The target is an AraC family transcriptional regulator from the Enterobacter cloacae complex.

Target sequence: MQIQAWIKANCASDISMQNLADMAGMSLRNFNRRFKNATDMSPLQYLLTARIELAMNMLQSTNLCIQEIANAVGYQDIAHFNRQFKHKTTVSPGDYRKTVRAKMFSA

Starting nanobody binder, numbered sequentially along the chain: QVQLVESGGGLVQSGDSLRLSCTASGRVSDIYYMGWYRQAPGKRRELVADIRNDGDIYYADSVKGRFTISRDNTKDTVYLQMNSLKPEDTAVYYCNALDEEKVKQYWGKGTQVTVSS

Predicted starting complex, target first:
């Protein structure tokens, strides 16, 4: 099983980089090097990106508040979630939700 | 185990500058980001600035142009230069770090910054 697919399927769970390296059957140093060569991202960057993508789906498909979504995708601190969300999407989670719902009504 | 020790807080007048520092000790793994949060009485804790291990920097809008964050990787230390301080900057400032290997956040005990008018 590719580690990339596993991260996407399990990104909300409690994951350490050592656990990923163990699953890949290699040392942490070798795992980090090979993962970055394959994806142009560190394993941590890949995990955090997957969490934000899951959050985007939940903002569109649920009425959970921003704090509940942040917790559900694996963030303990909402300010960190908001910063990462804006870094990946250029807008706040709240503004993102407004945008996707406005598109629903304008159709 | 990561311990974060802040220093540099104090009482200053409006318009003054302060420099906060925070040193990580006991660490054996890479730190993904280091940064500063603040909490004024009766308010939620807010992210002020952080800096990632690749150099990416964030500032809250309320501090852009006045505060500068920097990181010395040889000393595992983050600095916050706070210029043109305002009474609204009065808060307890907390150092924060994310351990890359364990994907775990650590917090300092906080240092008080008080800006009188």
């Amino acid at each position: 099983m590719q580690i990339q697919a596993w991260i996407k399927a399990n990104c909300a769970s409690d994951i350490s980089m050592q656990n990923l390296a163990d699953m890949a059957g290699m040392s942490l140093r070798n795992f980090n090097r090979r993962f970055k060569n394959a994806t142009d991202m560190s394993p941590l960057q890949y995990l955090l990106t997957a969490r934000i993508e899951l959050a985007m789906n939940m903002l569109q498909s649920t009425n959970l508040c921003i704090q509940e979504i942040a917790n559900a995708v694996g963030y303990q601190d909402i300010a960190h979630f908001n910063r990462q969300f804006k870094h990946k999407t250029t807008v706040s989670p709240g503004d993102y939700r407004k945008t996707v719902r406005a598109k629903m009504f304008s159709a | 185990q990561v311990q974060l020790v802040e220093s540099g807080g104090g009482l200053v007048q409006s318009g003054d500058s302060l420099r906060l520092s925070c040193t990580a000790s006991g660490r054996v793994s890479d730190i993904y980001y280091m940064g500063w949060y603040r909490q004024a009485p009766g308010k939620r804790r807010e992210l002020v600035a952080d800096i990632r291990n690749d150099g990416d920097i964030y500032y809250a809008d309320s501090v852009k142009g006045r505060f500068t964050i920097s990181r010395d990787n040889t000393k595992d230390t983050v600095y916050l230069q706070m210029n043109s301080l305002k009474p609204e900057d009065t808060a307890v400032y907390y150092c924060n770090a994310l351990d890359e290997e364990k994907v775990k956040q650590y917090w300092g005990k906080g240092t008080q910054v008080t800006v009188s008018s």

All structures and outcomes here were computed rather than measured, so real binding may differ.

## Y33R, K102T and Q105G

Introducing Y33R, K102T and Q105G into the binder sharply decreased its predicted affinity. Y33 had rested against the target's H80, while K102 and Q105 had only grazed the surface. The variant could not be placed reliably, and no single swap could be blamed.

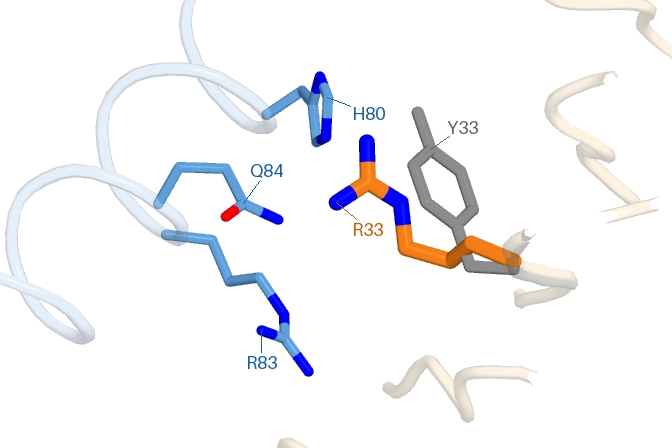
Y33R overlaid on the earlier pose, with the old side chain in gray, the new one in orange and target residues H80, R83 and Q84 in blue. These views use one predicted model apiece and draw its polar contacts as dashes; a bond that most other predictions lack is treated as absent in the text.

## Y32H, Y58F and L98E

Made in the starting binder, Y32H, Y58F and L98E were a major setback for predicted binding. Y32 had packed against the target's L44 and L48, and Y58 against its R83, while L98 had made little contact. Disturbed packing may have mattered, but there was no dependable pose to inspect.

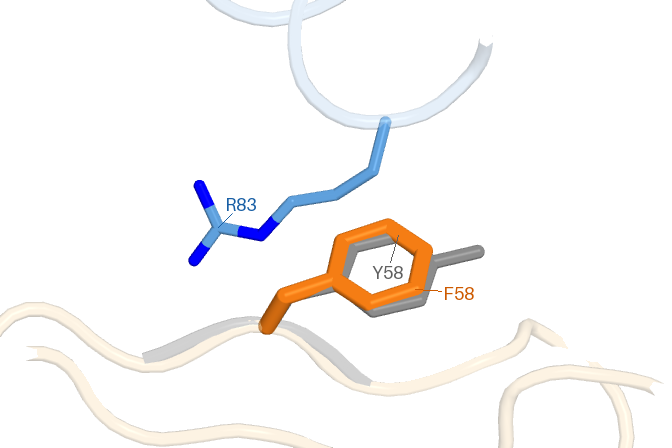
Y58F overlaid on the earlier pose, beside target residue R83.

## Y33E and K102T

Predicted affinity for the variant with Y33E and K102T went up, making it the best design so far. Where tyrosine had leaned on the target's H80, glutamate formed a hydrogen bond to it. T102, like the lysine before it, only brushed target residues I15 and S16. The new bond was a plausible cause, though the swaps were not tested separately.

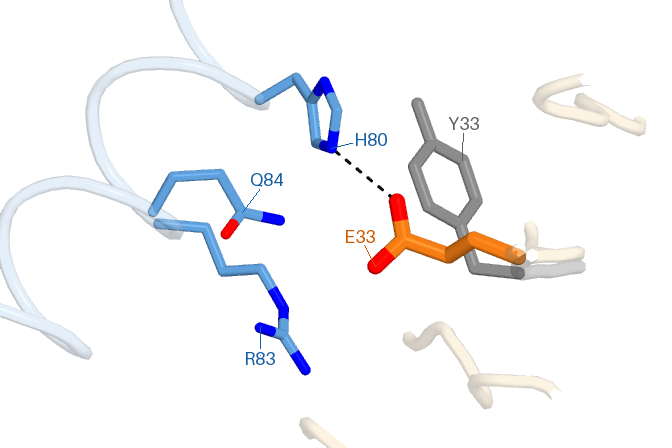
Y33E with target residues H80, R83 and Q84.

## R52E

With R52E added, modelled binding was comparable, and the swap was not kept. It turned a like-charge pairing with the target's R83 into a salt bridge. However, the old arginine's hydrogen bond to target Q84 disappeared, as did one from binder Q105 to target H80, perhaps cancelling the benefit.

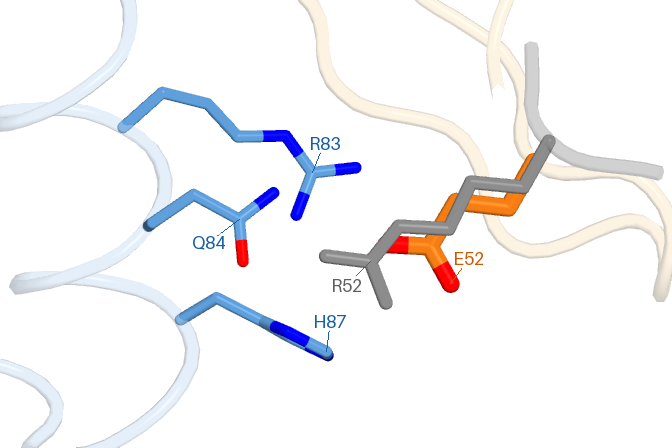
R52E with target residues R83, Q84 and H87.

## Y32L, E33L and D56L

Y32L, E33L and D56L rendered the nanobody a far weaker predicted binder than the best design so far. Y32 had covered the target's L44, Q45 and L48, E33 had hydrogen-bonded to its H80, and D56 had formed a salt bridge with its R83. Leucine can make neither polar interaction, which may be why no convincing pose emerged.

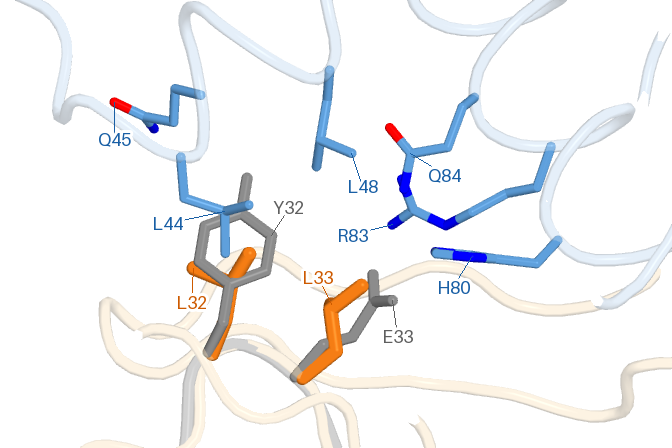
Y32L and E33L overlaid on the earlier pose, with target residues L44, Q45, L48, H80, R83 and Q84.

## Y32L and E100I

Introducing Y32L and E100I greatly reduced computed affinity and left the binder's placement uncertain. Both original residues had touched L44 on a target helix. Their replacements were hydrophobic, so greasiness alone apparently did not satisfy this patch.

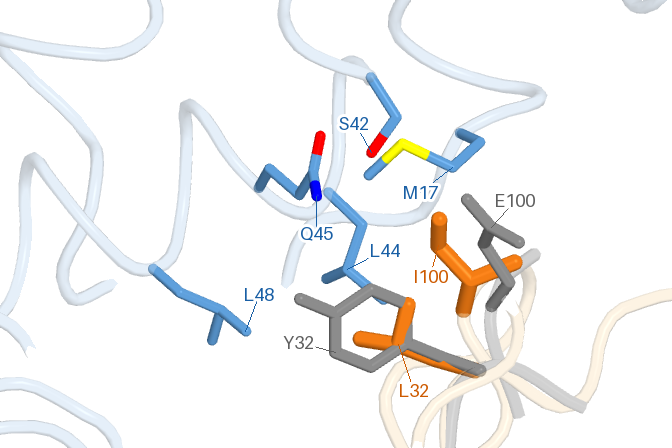
Y32L and E100I overlaid on the earlier pose, with target residues M17, S42, L44, Q45 and L48.

## S29F and Q105M

Together, S29F and Q105M were neutral for predicted binding and were left behind. Binder position 29 made no lasting contact with either side chain. Methionine at 105 packed against the target's H80 where glutamine had hydrogen-bonded, seemingly an even trade.

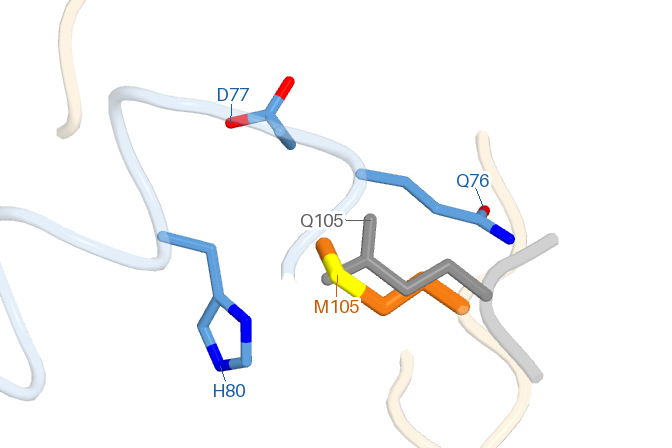
Q105M with target residues Q76, D77 and H80.

## E100I

Predicted affinity for the E100I variant went down. Glutamate and isoleucine both lay against the target's L44, so the contacts did not explain the drop. The binder kept E100.

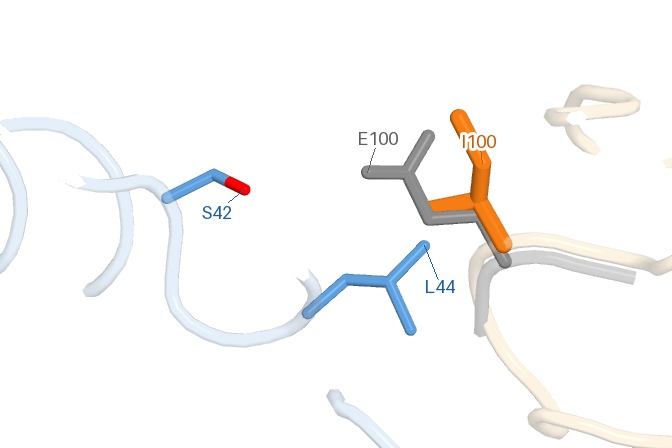
E100I with target residues S42 and L44.

## V28T, R52D and Q105F

With V28T, R52D and Q105F, binding was expected to be poorer. Position 28 stayed out of the interface. The short D52 lost arginine's hydrogen bond to the target's Q84 and only skimmed its H87, forming no salt bridge with R83.

Binder residues F105 and L98 packed against target H80, and Y58 against target K86, but H80 lost its hydrogen bonds to binder positions 33 and 105. The added packing may not have repaid those losses.

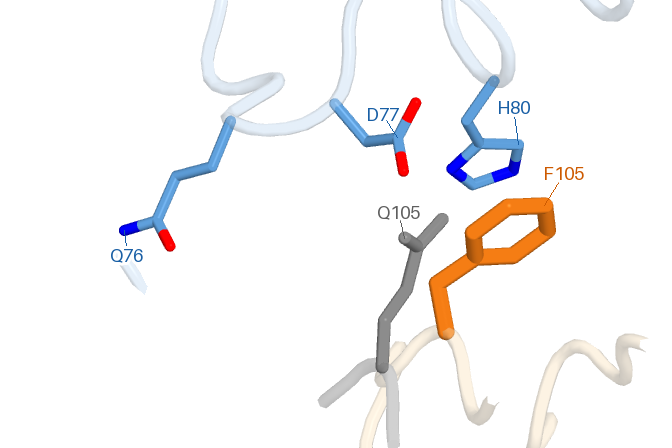
Q105F with target residues Q76, D77 and H80.

## E33S

E33S made the nanobody a weaker predicted binder than the best design so far. Serine held no stable contact, and the target's H80 lost its hydrogen bonds to both E33 and Q105 of the binder. Being polar was apparently not enough at position 33 without glutamate's reach or charge.

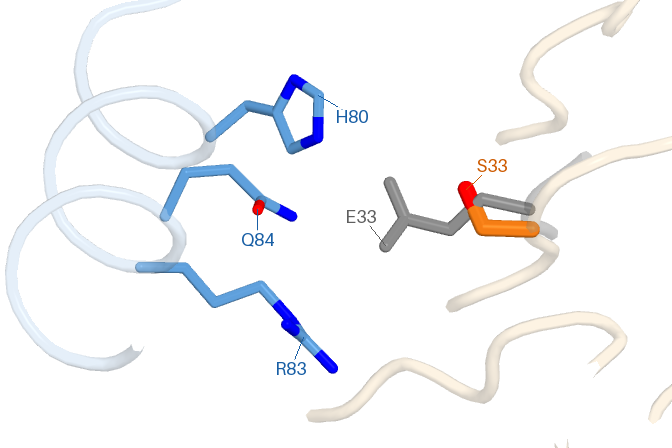
E33S with target residues H80, R83 and Q84.

## Q105Y

Introducing Q105Y increased predicted affinity, and it joined Y33E and K102T in the best design so far. Glutamine had hydrogen-bonded to the target's H80, whereas tyrosine packed against that histidine and hydrogen-bonded to target Q84.

H80 also gained a hydrogen bond from the binder's N96 and packing from its W107. These gains seemingly outweighed the loss of binder E33's bond to H80 and of binder D56's salt bridge to target R83. Unlike methionine or phenylalanine, tyrosine offered a hydroxyl along with its packing surface, which may have set it apart.

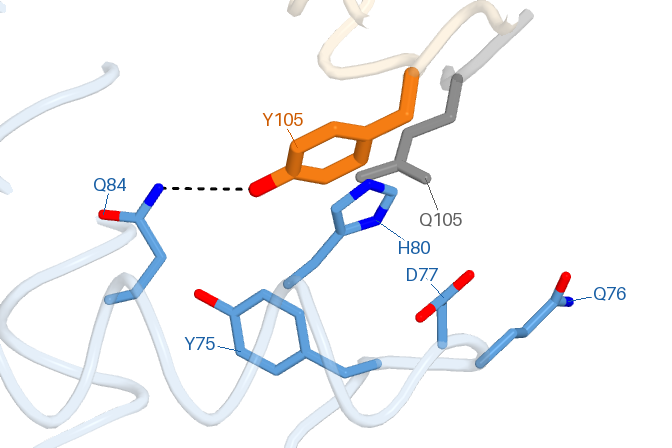
Q105Y with target residues Y75, Q76, D77, H80 and Q84.

## V28T

Introduced alone, V28T was a neutral change for modelled binding and was set aside. Neither valine nor threonine engaged the target consistently from this spot in CDR1, the first binding loop.

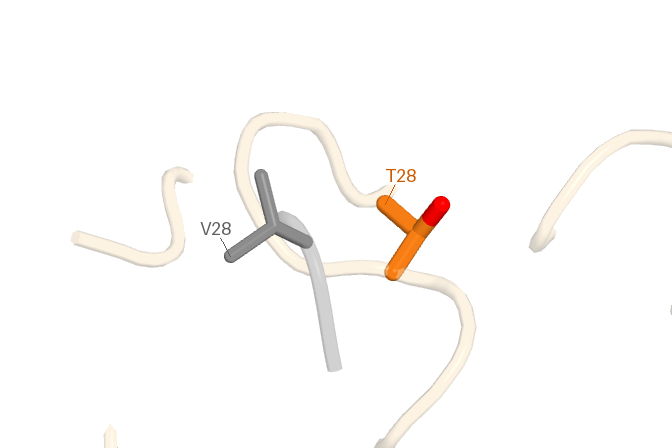
V28T, with the old binder overlaid on the new pose and no target residue close enough to draw.

## N96Y

Predicted affinity for the N96Y variant fell. Asparagine's hydrogen bond to the target's H80 gave way to glancing contacts with H80 and R83. The binder's Y37 gained a hydrogen bond to the backbone of target A79, but the bulky ring at 96 seemed a poor substitute for a small, well-placed amide.

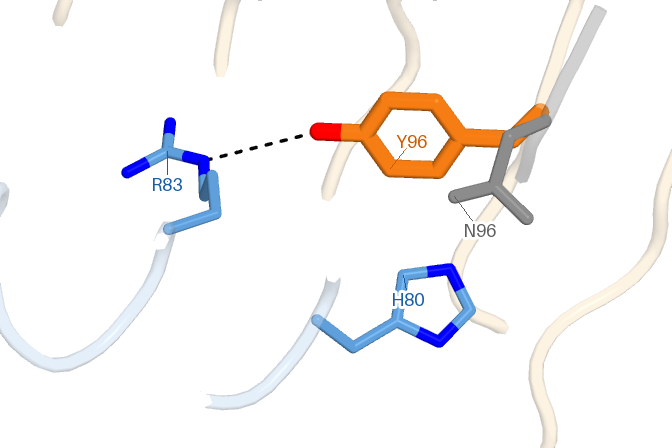
N96Y with target residues H80 and R83.

## V28T, D30S and R52E

With V28T, D30S and R52E, binding was expected to be better, and all three were carried forward. Positions 28 and 30 had no regular contact before or after. E52 gave up arginine's hydrogen bonds to the target's Q84 and H87 but replaced repulsion from its R83 with a salt bridge.

Elsewhere, binder Y58 gained packing and a hydrogen bond with target H87, and binder D61 paired with target K86. The binder lost Y32's packing on Q45, E33's bond to Q84 and D50's packing on R83. Since R52E and V28T had each been neutral alone, the gain may have depended on D30S, on the combination, or on R52E now having Y105 alongside it.

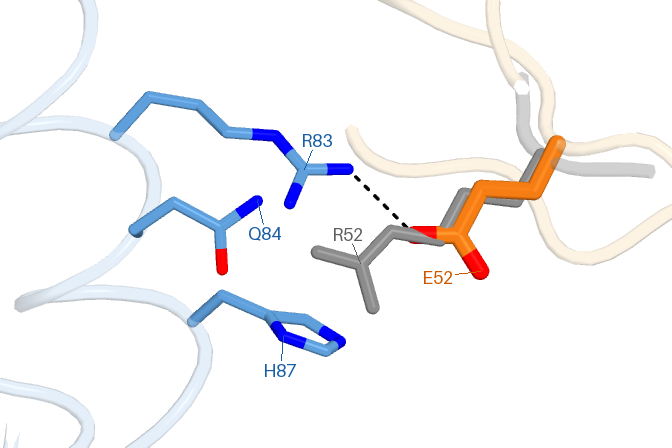
R52E with target residues R83, Q84 and H87.

## Y58V

Y58V rendered the nanobody a stronger predicted binder than the best design so far, and it was kept. Tyrosine had contacted the target's R83 and H87, while valine nestled against its K86 and H87, giving up a hydrogen bond. The lost contacts of binder residues Y32, E33 and D50 returned, suggesting that the smaller side chain let the binder seat better.

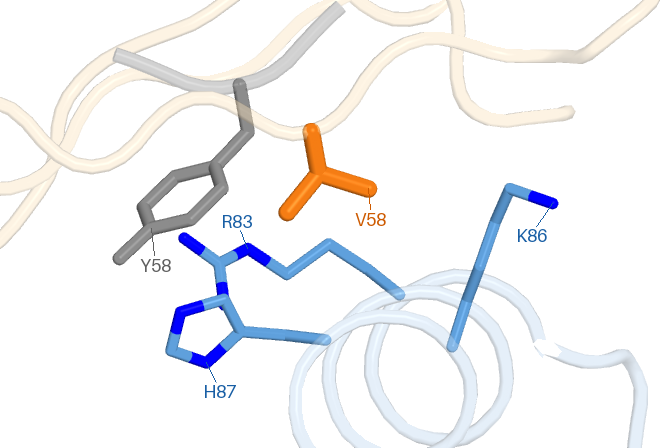
Y58V with target residues R83, K86 and H87.

## D56I and V58A

Introducing D56I and V58A lowered predicted affinity. Isoleucine lost aspartate's hydrogen bond to the target's H87 and found no steady partner. Alanine lost valine's packing on target K86 and H87, merely grazing R83. Binder Y105 picked up target Y75, but the binder's Y32, E33 and E52 each shed a contact. Either swap could have been responsible.

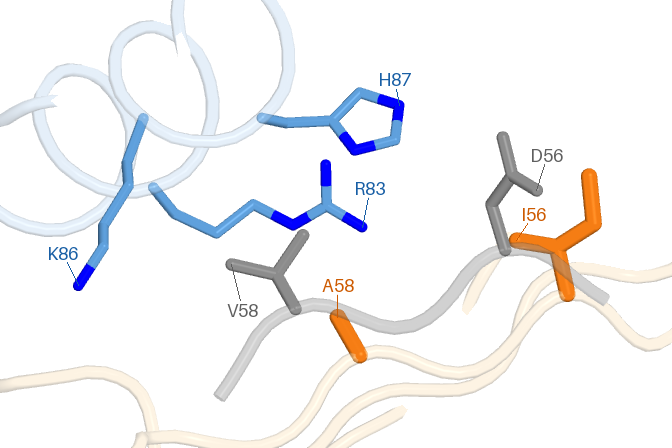
V58A and D56I with target residues R83, K86 and H87.

## What this target wants

The best design overall was the Y58V variant, which also carried V28T, D30S, Y33E, R52E, K102T and Q105Y. It was predicted to bind far better than the start, with a confidently modelled interface.

Final sequence: QVQLVESGGGLVQSGDSLRLSCTASGRTSSIYEMGWYRQAPGKRRELVADIENDGDIVYADSVKGRFTISRDNTKDTVYLQMNSLKPEDTAVYYCNALDEETVKYYWGKGTQVTVSS

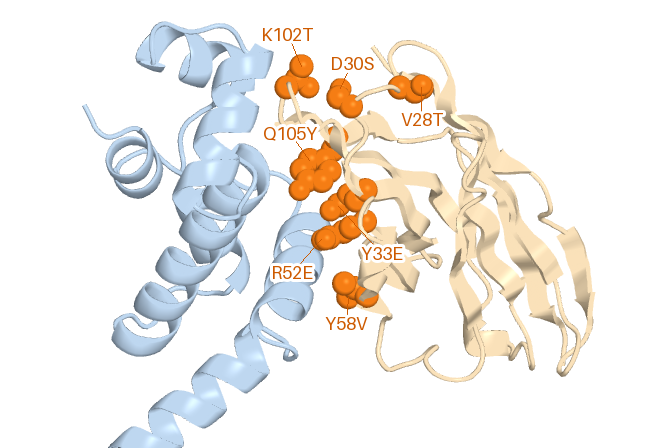
The final complex, with the target in pale blue, the binder in pale orange and side chains that differ from the start as orange spheres.

The predictions favored acidic side chains facing the target helix that bears H80, R83, K86 and H87. The binder's E33, D50 and E52 formed salt bridges with R83, and its D61 with K86. Target H80 suited a mix of aromatic packing, from binder Y105 and W107, and a hydrogen bond from the small N96. At binder position 58, compact valine fitted against K86 and H87, while D56 supplied a hydrogen bond nearby.

A second patch, around the target's L44, was held by the binder's Y32, E100 and V103, with E101 bonding backbone to backbone with target M17.

In the binder, the predictions argued against serine at 33, tyrosine at 96 and isoleucine at 100. With less certainty, because the swaps came in groups, they also discouraged replacing Y32, putting arginine or leucine at 33, making 56 hydrophobic or trimming 58 to alanine.